Nanobody swaps against ATP synthase subunit delta

The target was F0F1 ATP synthase subunit delta from Candidatus Borkfalkia, possibly a single domain of it.

Target sequence: MNTHGEETARVILARKPDADIVEKITAFTHSRGCTKVKYVIDPKIIGGIIIYIGDVIYDGSVRSRLENIKHSL

Starting nanobody, numbered sequentially rather than by an antibody scheme: QVQLQESGGGLVQPGGSLRLSCAASGSDFIILYSGWYRQVPGKERELVATIKASGTTNFADSARGRFTISRGNAKNTVYLQMNNLKPEDTAVYYCWSYFYSGEYEVTWGQGTQVTVSS

This is the structural model for those sequences.
């Protein structure tokens, strides 16, 4: 049963990730049971990285965190 | 959708060699980076090696000088040549690829076990 986005994590970054960042996100999302990661490049976030895995949000950006709270029910 | 298949793991004596392969399959994708990381149960994951589409490589200190990473002619297969293997190289090895298929994605394989023991 898919209760926490078991297949896909969504990751929002301000810029394209380098290989080191990609590996770290891959290791983290793999440990959470994901089977793939999709990246969205959004220059408007205030630094950091936002990772969505199912209903859970891992947010290192203040602006993005506020937007996620407003859109999460 | 892109799938990755690792192969080439196994049991080897210290000082031996193994060649791991990571084959990507699917439709309409371009690989941007590929790499290998390894996991020993109970320890942090360790990046082993990366290769960019340009051919630029990078290695963890533990692998530098002993391992090489390369791409196949079709660029959809990545190889990790591991020489002078040591017991501390024992781990499950995972390949991953960062690719474009209409969007930017990463996927990884199921892993292949490497065991270095006499």
């Amino acid at each position: 049963m898919n209760t926490h986005g078991e297949e896909t994590a969504r990751v929002i970054l301000a810029r394209k990730p380098d290989a080191d960042i990609v590996e770290k996100i891959t290791a983290f999302t793999h440990s959470r049971g994901c089977t793939k990661v999709k990246y969205v490049i959004d220059p408007k976030i205030i630094g950091g990285i936002i990772i969505y895995i199912g209903d859970v949000i891992y947010d290192g950006s203040v602006r993005s965190r506020l937007e996620n709270i407003k859109h999460s029910l | 959708q892109v799938q990755l298949q690792e192969s080439g793991g196994g049991l080897v004596q210290p000082g031996g060699s193994l060649r791991l392969s990571c084959a990507a399959s699917g439709s309409d994708f371009i690989i941007l980076y590929s790499g290998w990381y390894r996991q020993v149960p109970g320890k942090e994951r360790e990046l082993v090696a990366t290769i960019k589409a340009s051919g630029t490589t990078n290695f963890a200190d533990s692998a530098r000088g002993r391992f090489t990473i390369s791409r196949g002619n079709a660029k959809n297969t990545v190889y990790l040549q591991m020489n002078n293997l040591k017991p501390e190289d024992t781990a499950v090895y995972y390949c991953w690829s960062y690719f474009y298929s209409g969007e930017y994605e990463v996927t990884w394989g199921q892993g292949t076990q490497v065991t270095v023991s006499s």

All structures and effects on binding described here were computed from predictions of the interface, and none was measured.

The first mutant carried Y33L in the nanobody's CDR1. Tyr33 had hydrogen-bonded to the backbone of target Pro17 and rested against Asp18, Ala19 and Val22. Upon Y33L, the complex was predicted to form more readily, and this mutant became the reference. Leu33 kept only Ala19 and Val22, a nonpolar helix patch that plausibly suited a compact aliphatic side chain. Contacts also shifted elsewhere, which may have contributed: binder Arg45 moved from target Ala27 to a hydrogen bond with His30, and binder Thr50 reached target Glu23.

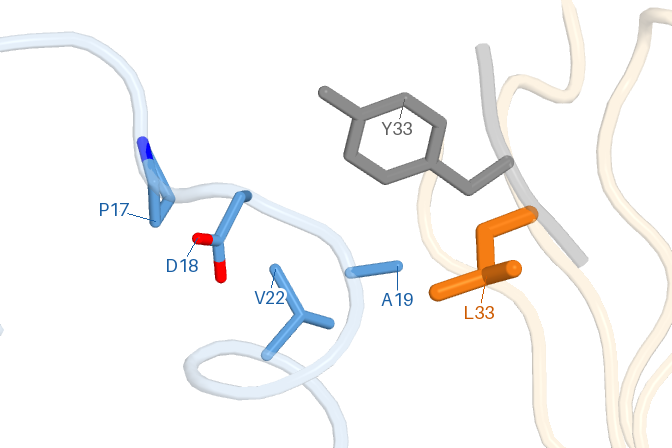
Y33L beside target Pro17, Asp18, Ala19 and Val22, with the old side chain gray, the new one orange and target residues blue. Each close-up shows one of several predicted models, with close polar atoms joined by dashes; only those that persist from model to model count as bonds in the text.

V106L changed a CDR3 valine that touched target Thr26 and Val37 and paired backbone to backbone with Val37. Predicted binding was much lower, and the model could not place the nanobody reliably. Leucine's extra length may have crowded the space between the target's helix and strand.

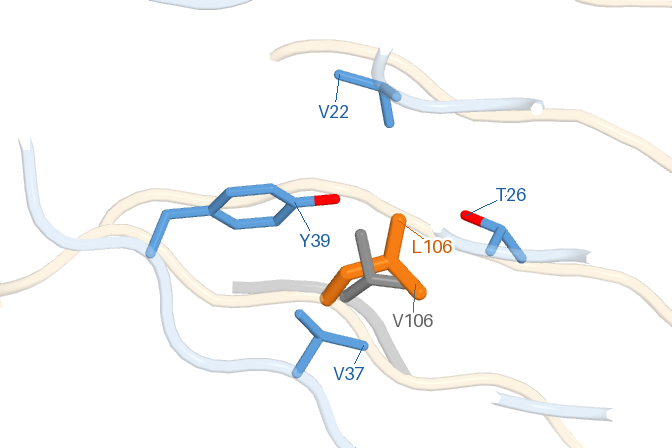
V106L with target Val22, Thr26, Val37 and Tyr39.

Next door, T107M replaced a threonine that hydrogen-bonded to the backbone of target Thr35. Modelled affinity stood about level with that of the reference, and the swap was not kept. Met107 and binder Trp108 both picked up contact with target Lys36, perhaps offsetting the lost bond.

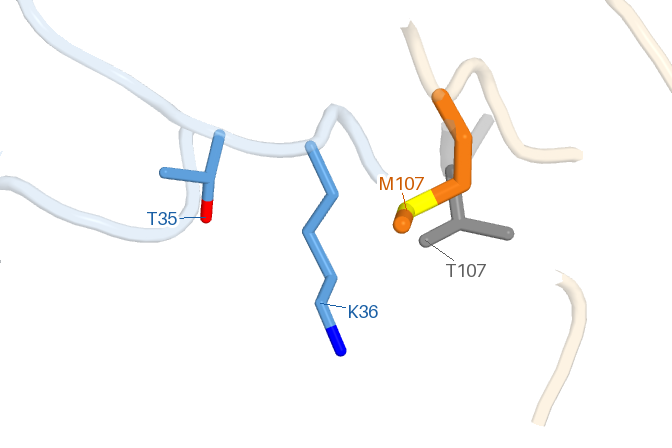
T107M near target Thr35 and Lys36.

E103R and V106M came together in CDR3. Glu103 had formed a salt bridge with target Lys38, while Val106 lay against Thr26 and Val37. In this mutant, predicted recognition of the target was far poorer, with no dependable binding geometry. Arginine could have repelled Lys38 and methionine could have been too long, but the two effects could not be separated.

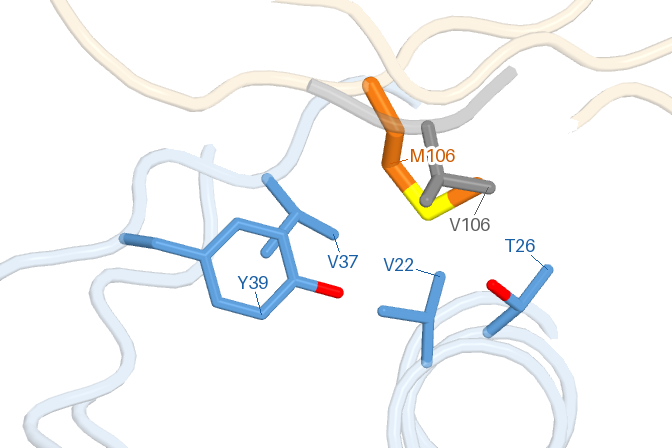
V106M, one of the paired swaps, with target Val22, Thr26, Val37 and Tyr39.

W96H altered the CDR3 tryptophan lying on target Glu23 and Thr26. Computed engagement of the target waned. His96 retained both contacts and added a hydrogen bond to Glu23, as did binder Tyr37. Those polar gains apparently did not make up for the broad surface with which tryptophan had covered the helix.

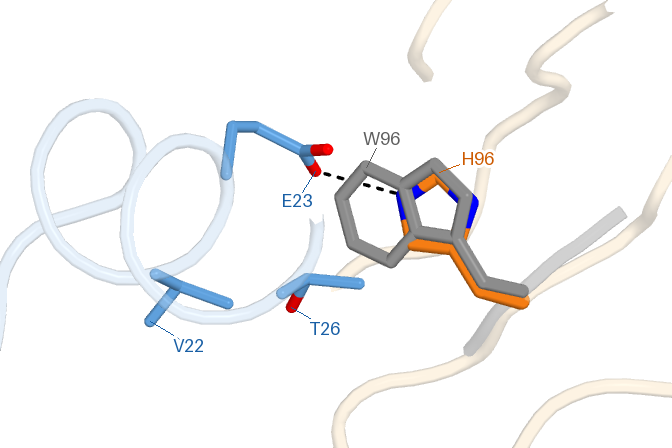
W96H against target Val22, Glu23 and Thr26.

L32W enlarged a CDR1 residue that only grazed target Lys16. The mutant's predicted affinity was roughly maintained, and the reference stayed. Trp32 made no lasting contact with the target, so its added bulk probably went unused.

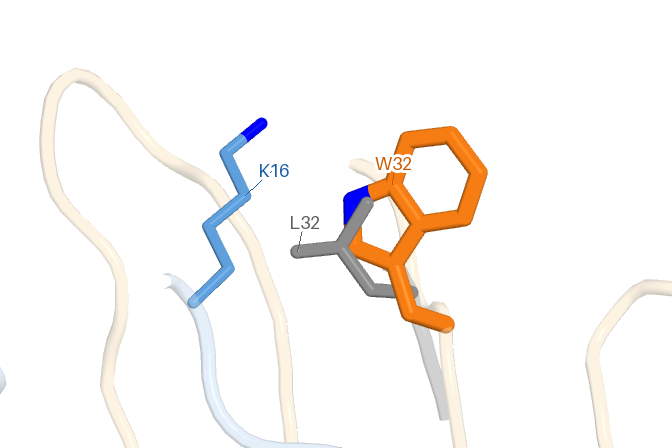
L32W near target Lys16.

L32I exchanged the same leucine, at the fringe of target Lys16, for its isomer. The modelled complex formed about as readily, and this swap was also set aside. Ile32 did not settle against the target either, suggesting that hydrophobic shape mattered little here.

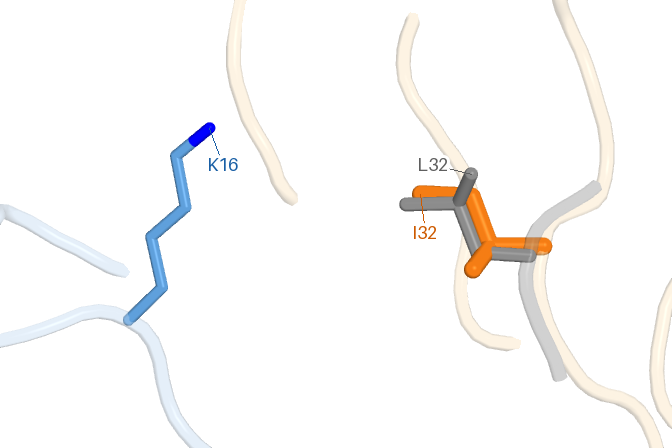
L32I near target Lys16.

E105L and V106I were combined in CDR3, where Glu105 leaned on target Lys38 and Val106 on Thr26 and Val37. For this pair, expected binding was sharply lower, and no credible complex emerged. Removing an acid near the target's lysines could have hurt, as could adding a carbon at 106, but neither swap was tested alone.

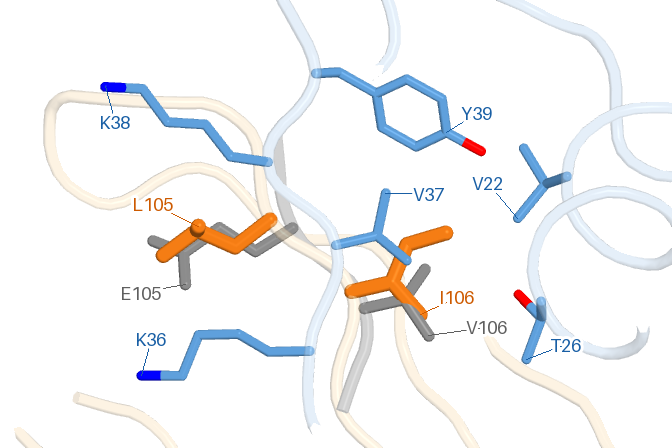
V106I and E105L with target Thr26, Lys36, Val37 and Lys38.

Y104N replaced a CDR3 tyrosine that contacted target Lys16 and Tyr39 and shared a backbone hydrogen bond with Tyr39. Predicted affinity stood close to that of the reference, which kept its tyrosine. Asn104 gave up the side-chain contacts but preserved the backbone bond, implying that the strand pairing mattered more than the ring.

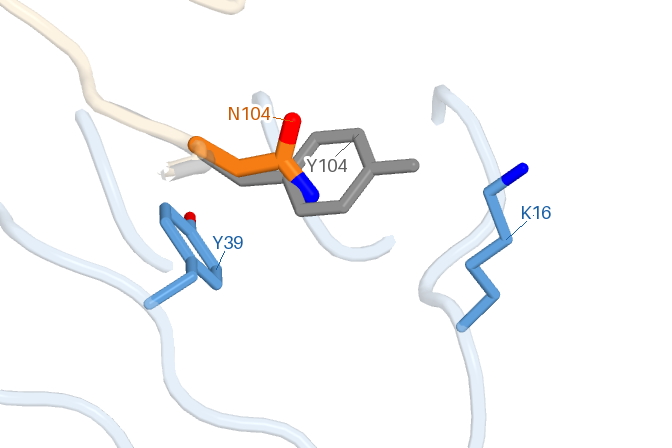
Y104N with target Lys16 and Tyr39.

W96V returned to the tryptophan over target Glu23 and Thr26. In this mutant, computed recognition was far poorer, and the nanobody's position became uncertain. Taken with the milder loss from histidine, this suggested that position 96 needed a large, flat side chain to reach and cover the helix.

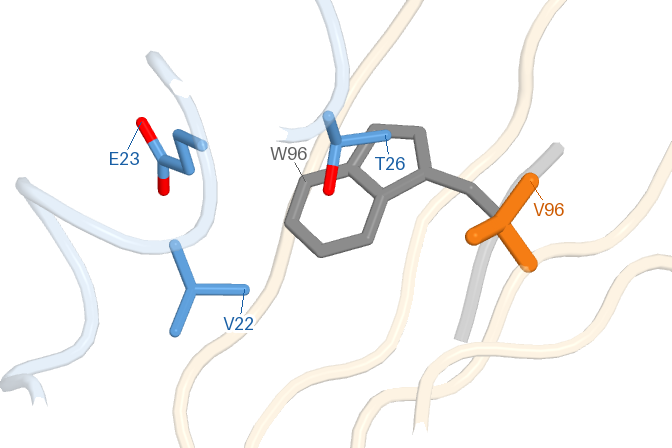
W96V facing target Val22, Glu23 and Thr26.

Y98F removed the hydroxyl from a CDR3 ring seated against target Val22 and Tyr39. Predicted engagement intensified, and the mutant, now carrying Y33L and Y98F, became the reference. Phe98 held both contacts and added target Pro17, while binder Tyr104 reached target Ile41. The hydroxyl had shown no hydrogen bond to the target, so a wholly nonpolar ring probably suited this hydrophobic patch better.

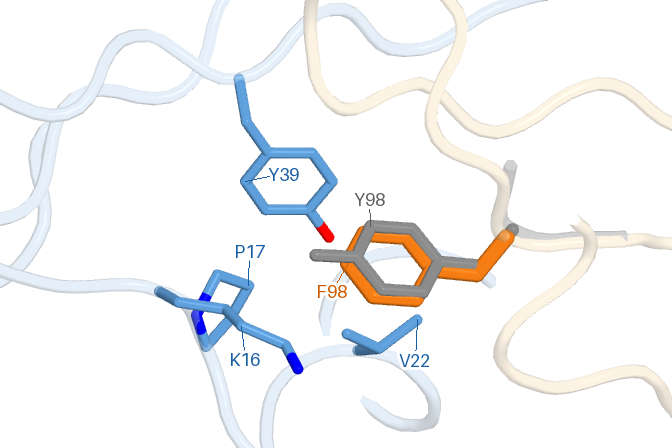
Y98F among target Lys16, Pro17, Val22 and Tyr39.

T50H in CDR2 was paired with F98I. Thr50 had touched target Glu23, and Phe98 had touched Pro17, Val22 and Tyr39. The mutant's modelled affinity decreased steeply, leaving no trustworthy arrangement of the two chains. Losing the flat ring at 98 or crowding Glu23 with histidine might have been responsible, and the pairing left that open.

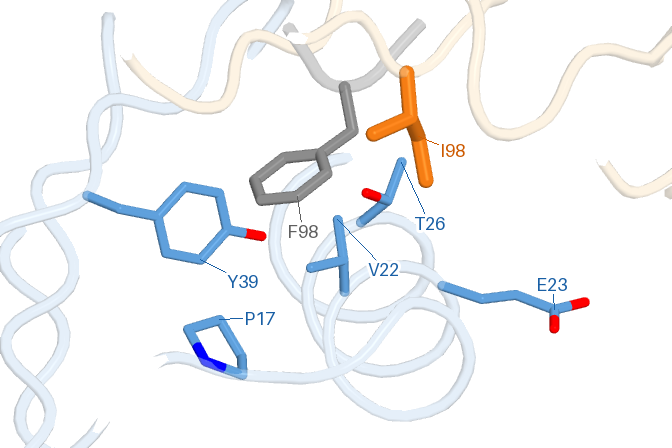
F98I, one of the paired swaps, with target Pro17, Val22, Glu23, Thr26 and Tyr39.

T56V changed a CDR2 residue with no regular target contact. Upon this swap, the complex was predicted to form about as readily, and the reference stood. Val56 likewise stayed clear of the target, which likely explained the indifference.

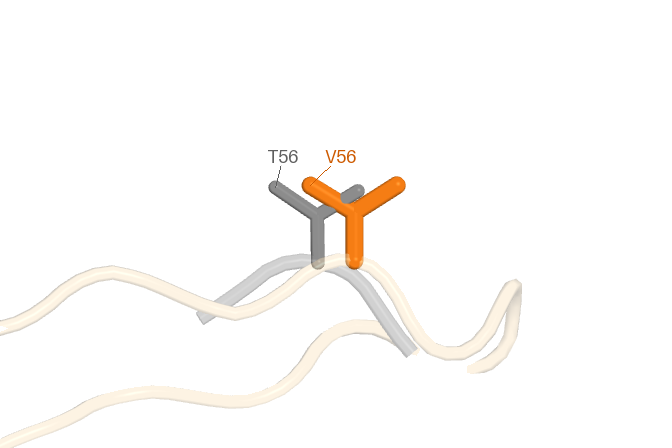
T56V, with no target residue close enough to be drawn.

V106N put a polar group in place of the valine that touched target Thr26 and Val37. Computed binding was about steady, and valine was retained. Asn106 preserved the backbone pairing with Val37 and added hydrogen bonds to target Thr26, Tyr39 and the Val37 backbone, while binder Leu33, Thr50 and Trp96 lost contacts with the helix. Asparagine is shaped like leucine but smaller, so the site seemed to accept a compact polar group with partners to bond to, yet not more nonpolar bulk.

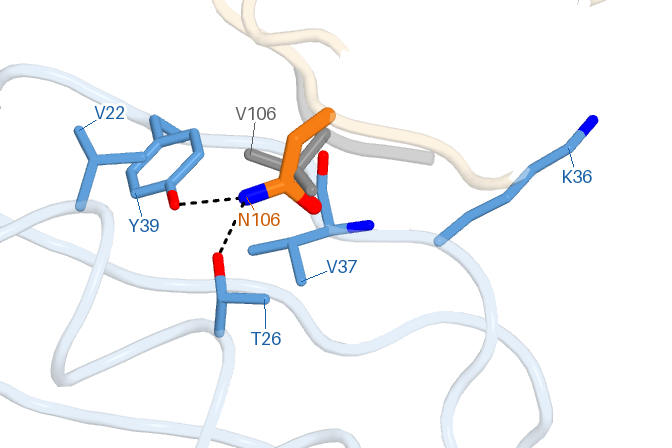
V106N with target Val22, Thr26, Lys36, Val37 and Tyr39.

Y104V replaced the tyrosine that now touched target Lys16, Tyr39 and Ile41 and still paired with the Tyr39 backbone. Predicted affinity fell far below that of the reference, and the model found no convincing placement. Since asparagine had been tolerated in the previous reference, losing the ring seemed an incomplete explanation. Valine's branching next to the backbone may have fitted poorly, but the contacts did not settle this.

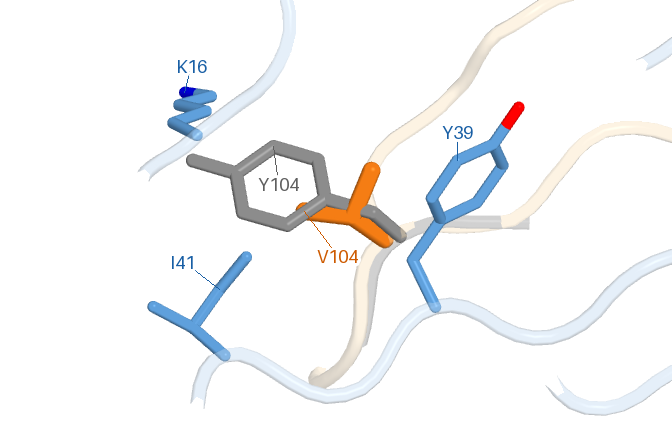
Y104V with target Lys16, Tyr39 and Ile41.

N58H and Y104D came together, one at a CDR2 position away from the target and the other at the tyrosine against target Lys16, Tyr39 and Ile41. In this mutant, predicted recognition was poorer. His58 made no sustained contact, while Asp104 kept its hold on Tyr39, lost Ile41 and formed a salt bridge with Lys16. The new charge pair was therefore not enough, although the decline could not be assigned to either swap.

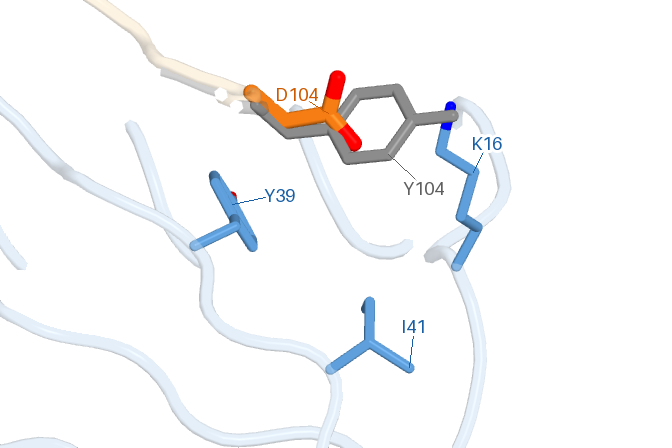
Y104D, one of the paired swaps, with target Lys16, Tyr39 and Ile41.

I30T and L32E changed two CDR1 residues, neither of which consistently touched the target in the reference. Modelled engagement intensified, and both swaps were carried forward. Thr30 remained out of contact, Glu32 formed a salt bridge with target Lys16, and binder Tyr104 let go of target Ile41. The salt bridge was a plausible source of the gain, given that tryptophan and isoleucine at 32 had made little difference, but a contribution from I30T could not be excluded.

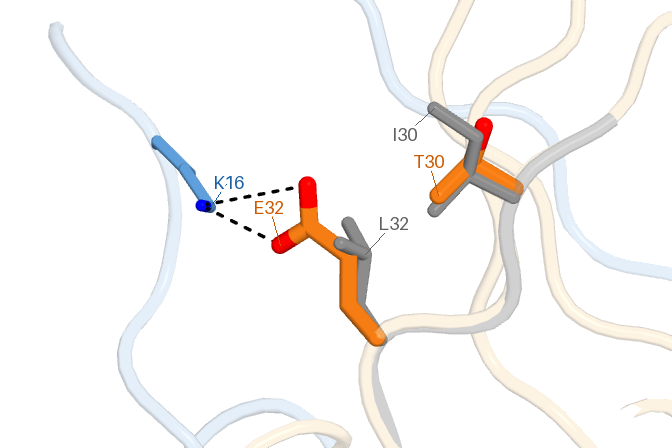
L32E and I30T with target Lys16.

That mutant was the best overall, combining I30T, L32E, Y33L and Y98F. Its predicted binding was far better than the starting nanobody's, though the modelled interface was only moderately confident.

Final sequence: QVQLQESGGGLVQPGGSLRLSCAASGSDFTIELSGWYRQVPGKERELVATIKASGTTNFADSARGRFTISRGNAKNTVYLQMNNLKPEDTAVYYCWSFFYSGEYEVTWGQGTQVTVSS

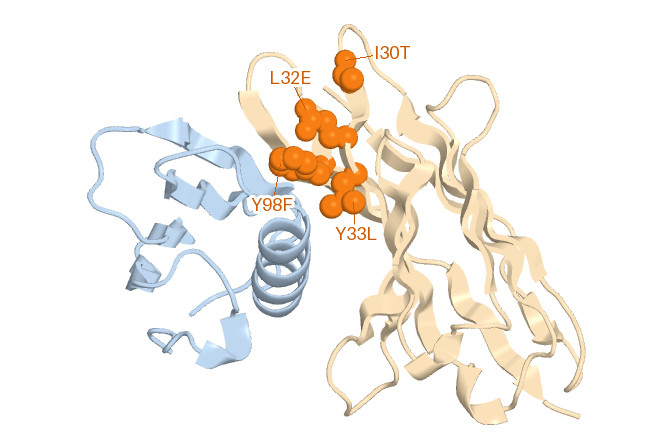
The whole final complex, with the target pale blue, the binder pale orange and side chains that differ from the start as orange spheres.

Against this target, the predictions favored a CDR3 whose backbone paired with the target strand, through binder 104 to Tyr39 and binder 106 to Val37. Position 106 needed a compact side chain, valine or asparagine, and 104 accepted tyrosine or asparagine. The target's helix and adjoining surface were best covered by a large aromatic at binder 96, phenylalanine at 98 and leucine at 33. Binder Tyr37, Arg45, Tyr94 and Trp108 surrounded target His30, but were never varied.

Around the edge, the favored design set acids near the target's lysines, with binder Glu32 at Lys16 and Glu103 and Glu105 at Lys38, although the evidence for each came from paired swaps. The predictions argued against shrinking Trp96, placing valine at 104, or putting a larger hydrophobic residue at 106. They also gave no reason to count extra hydrogen bonds or salt bridges as gains when existing nonpolar contact was given up to make them.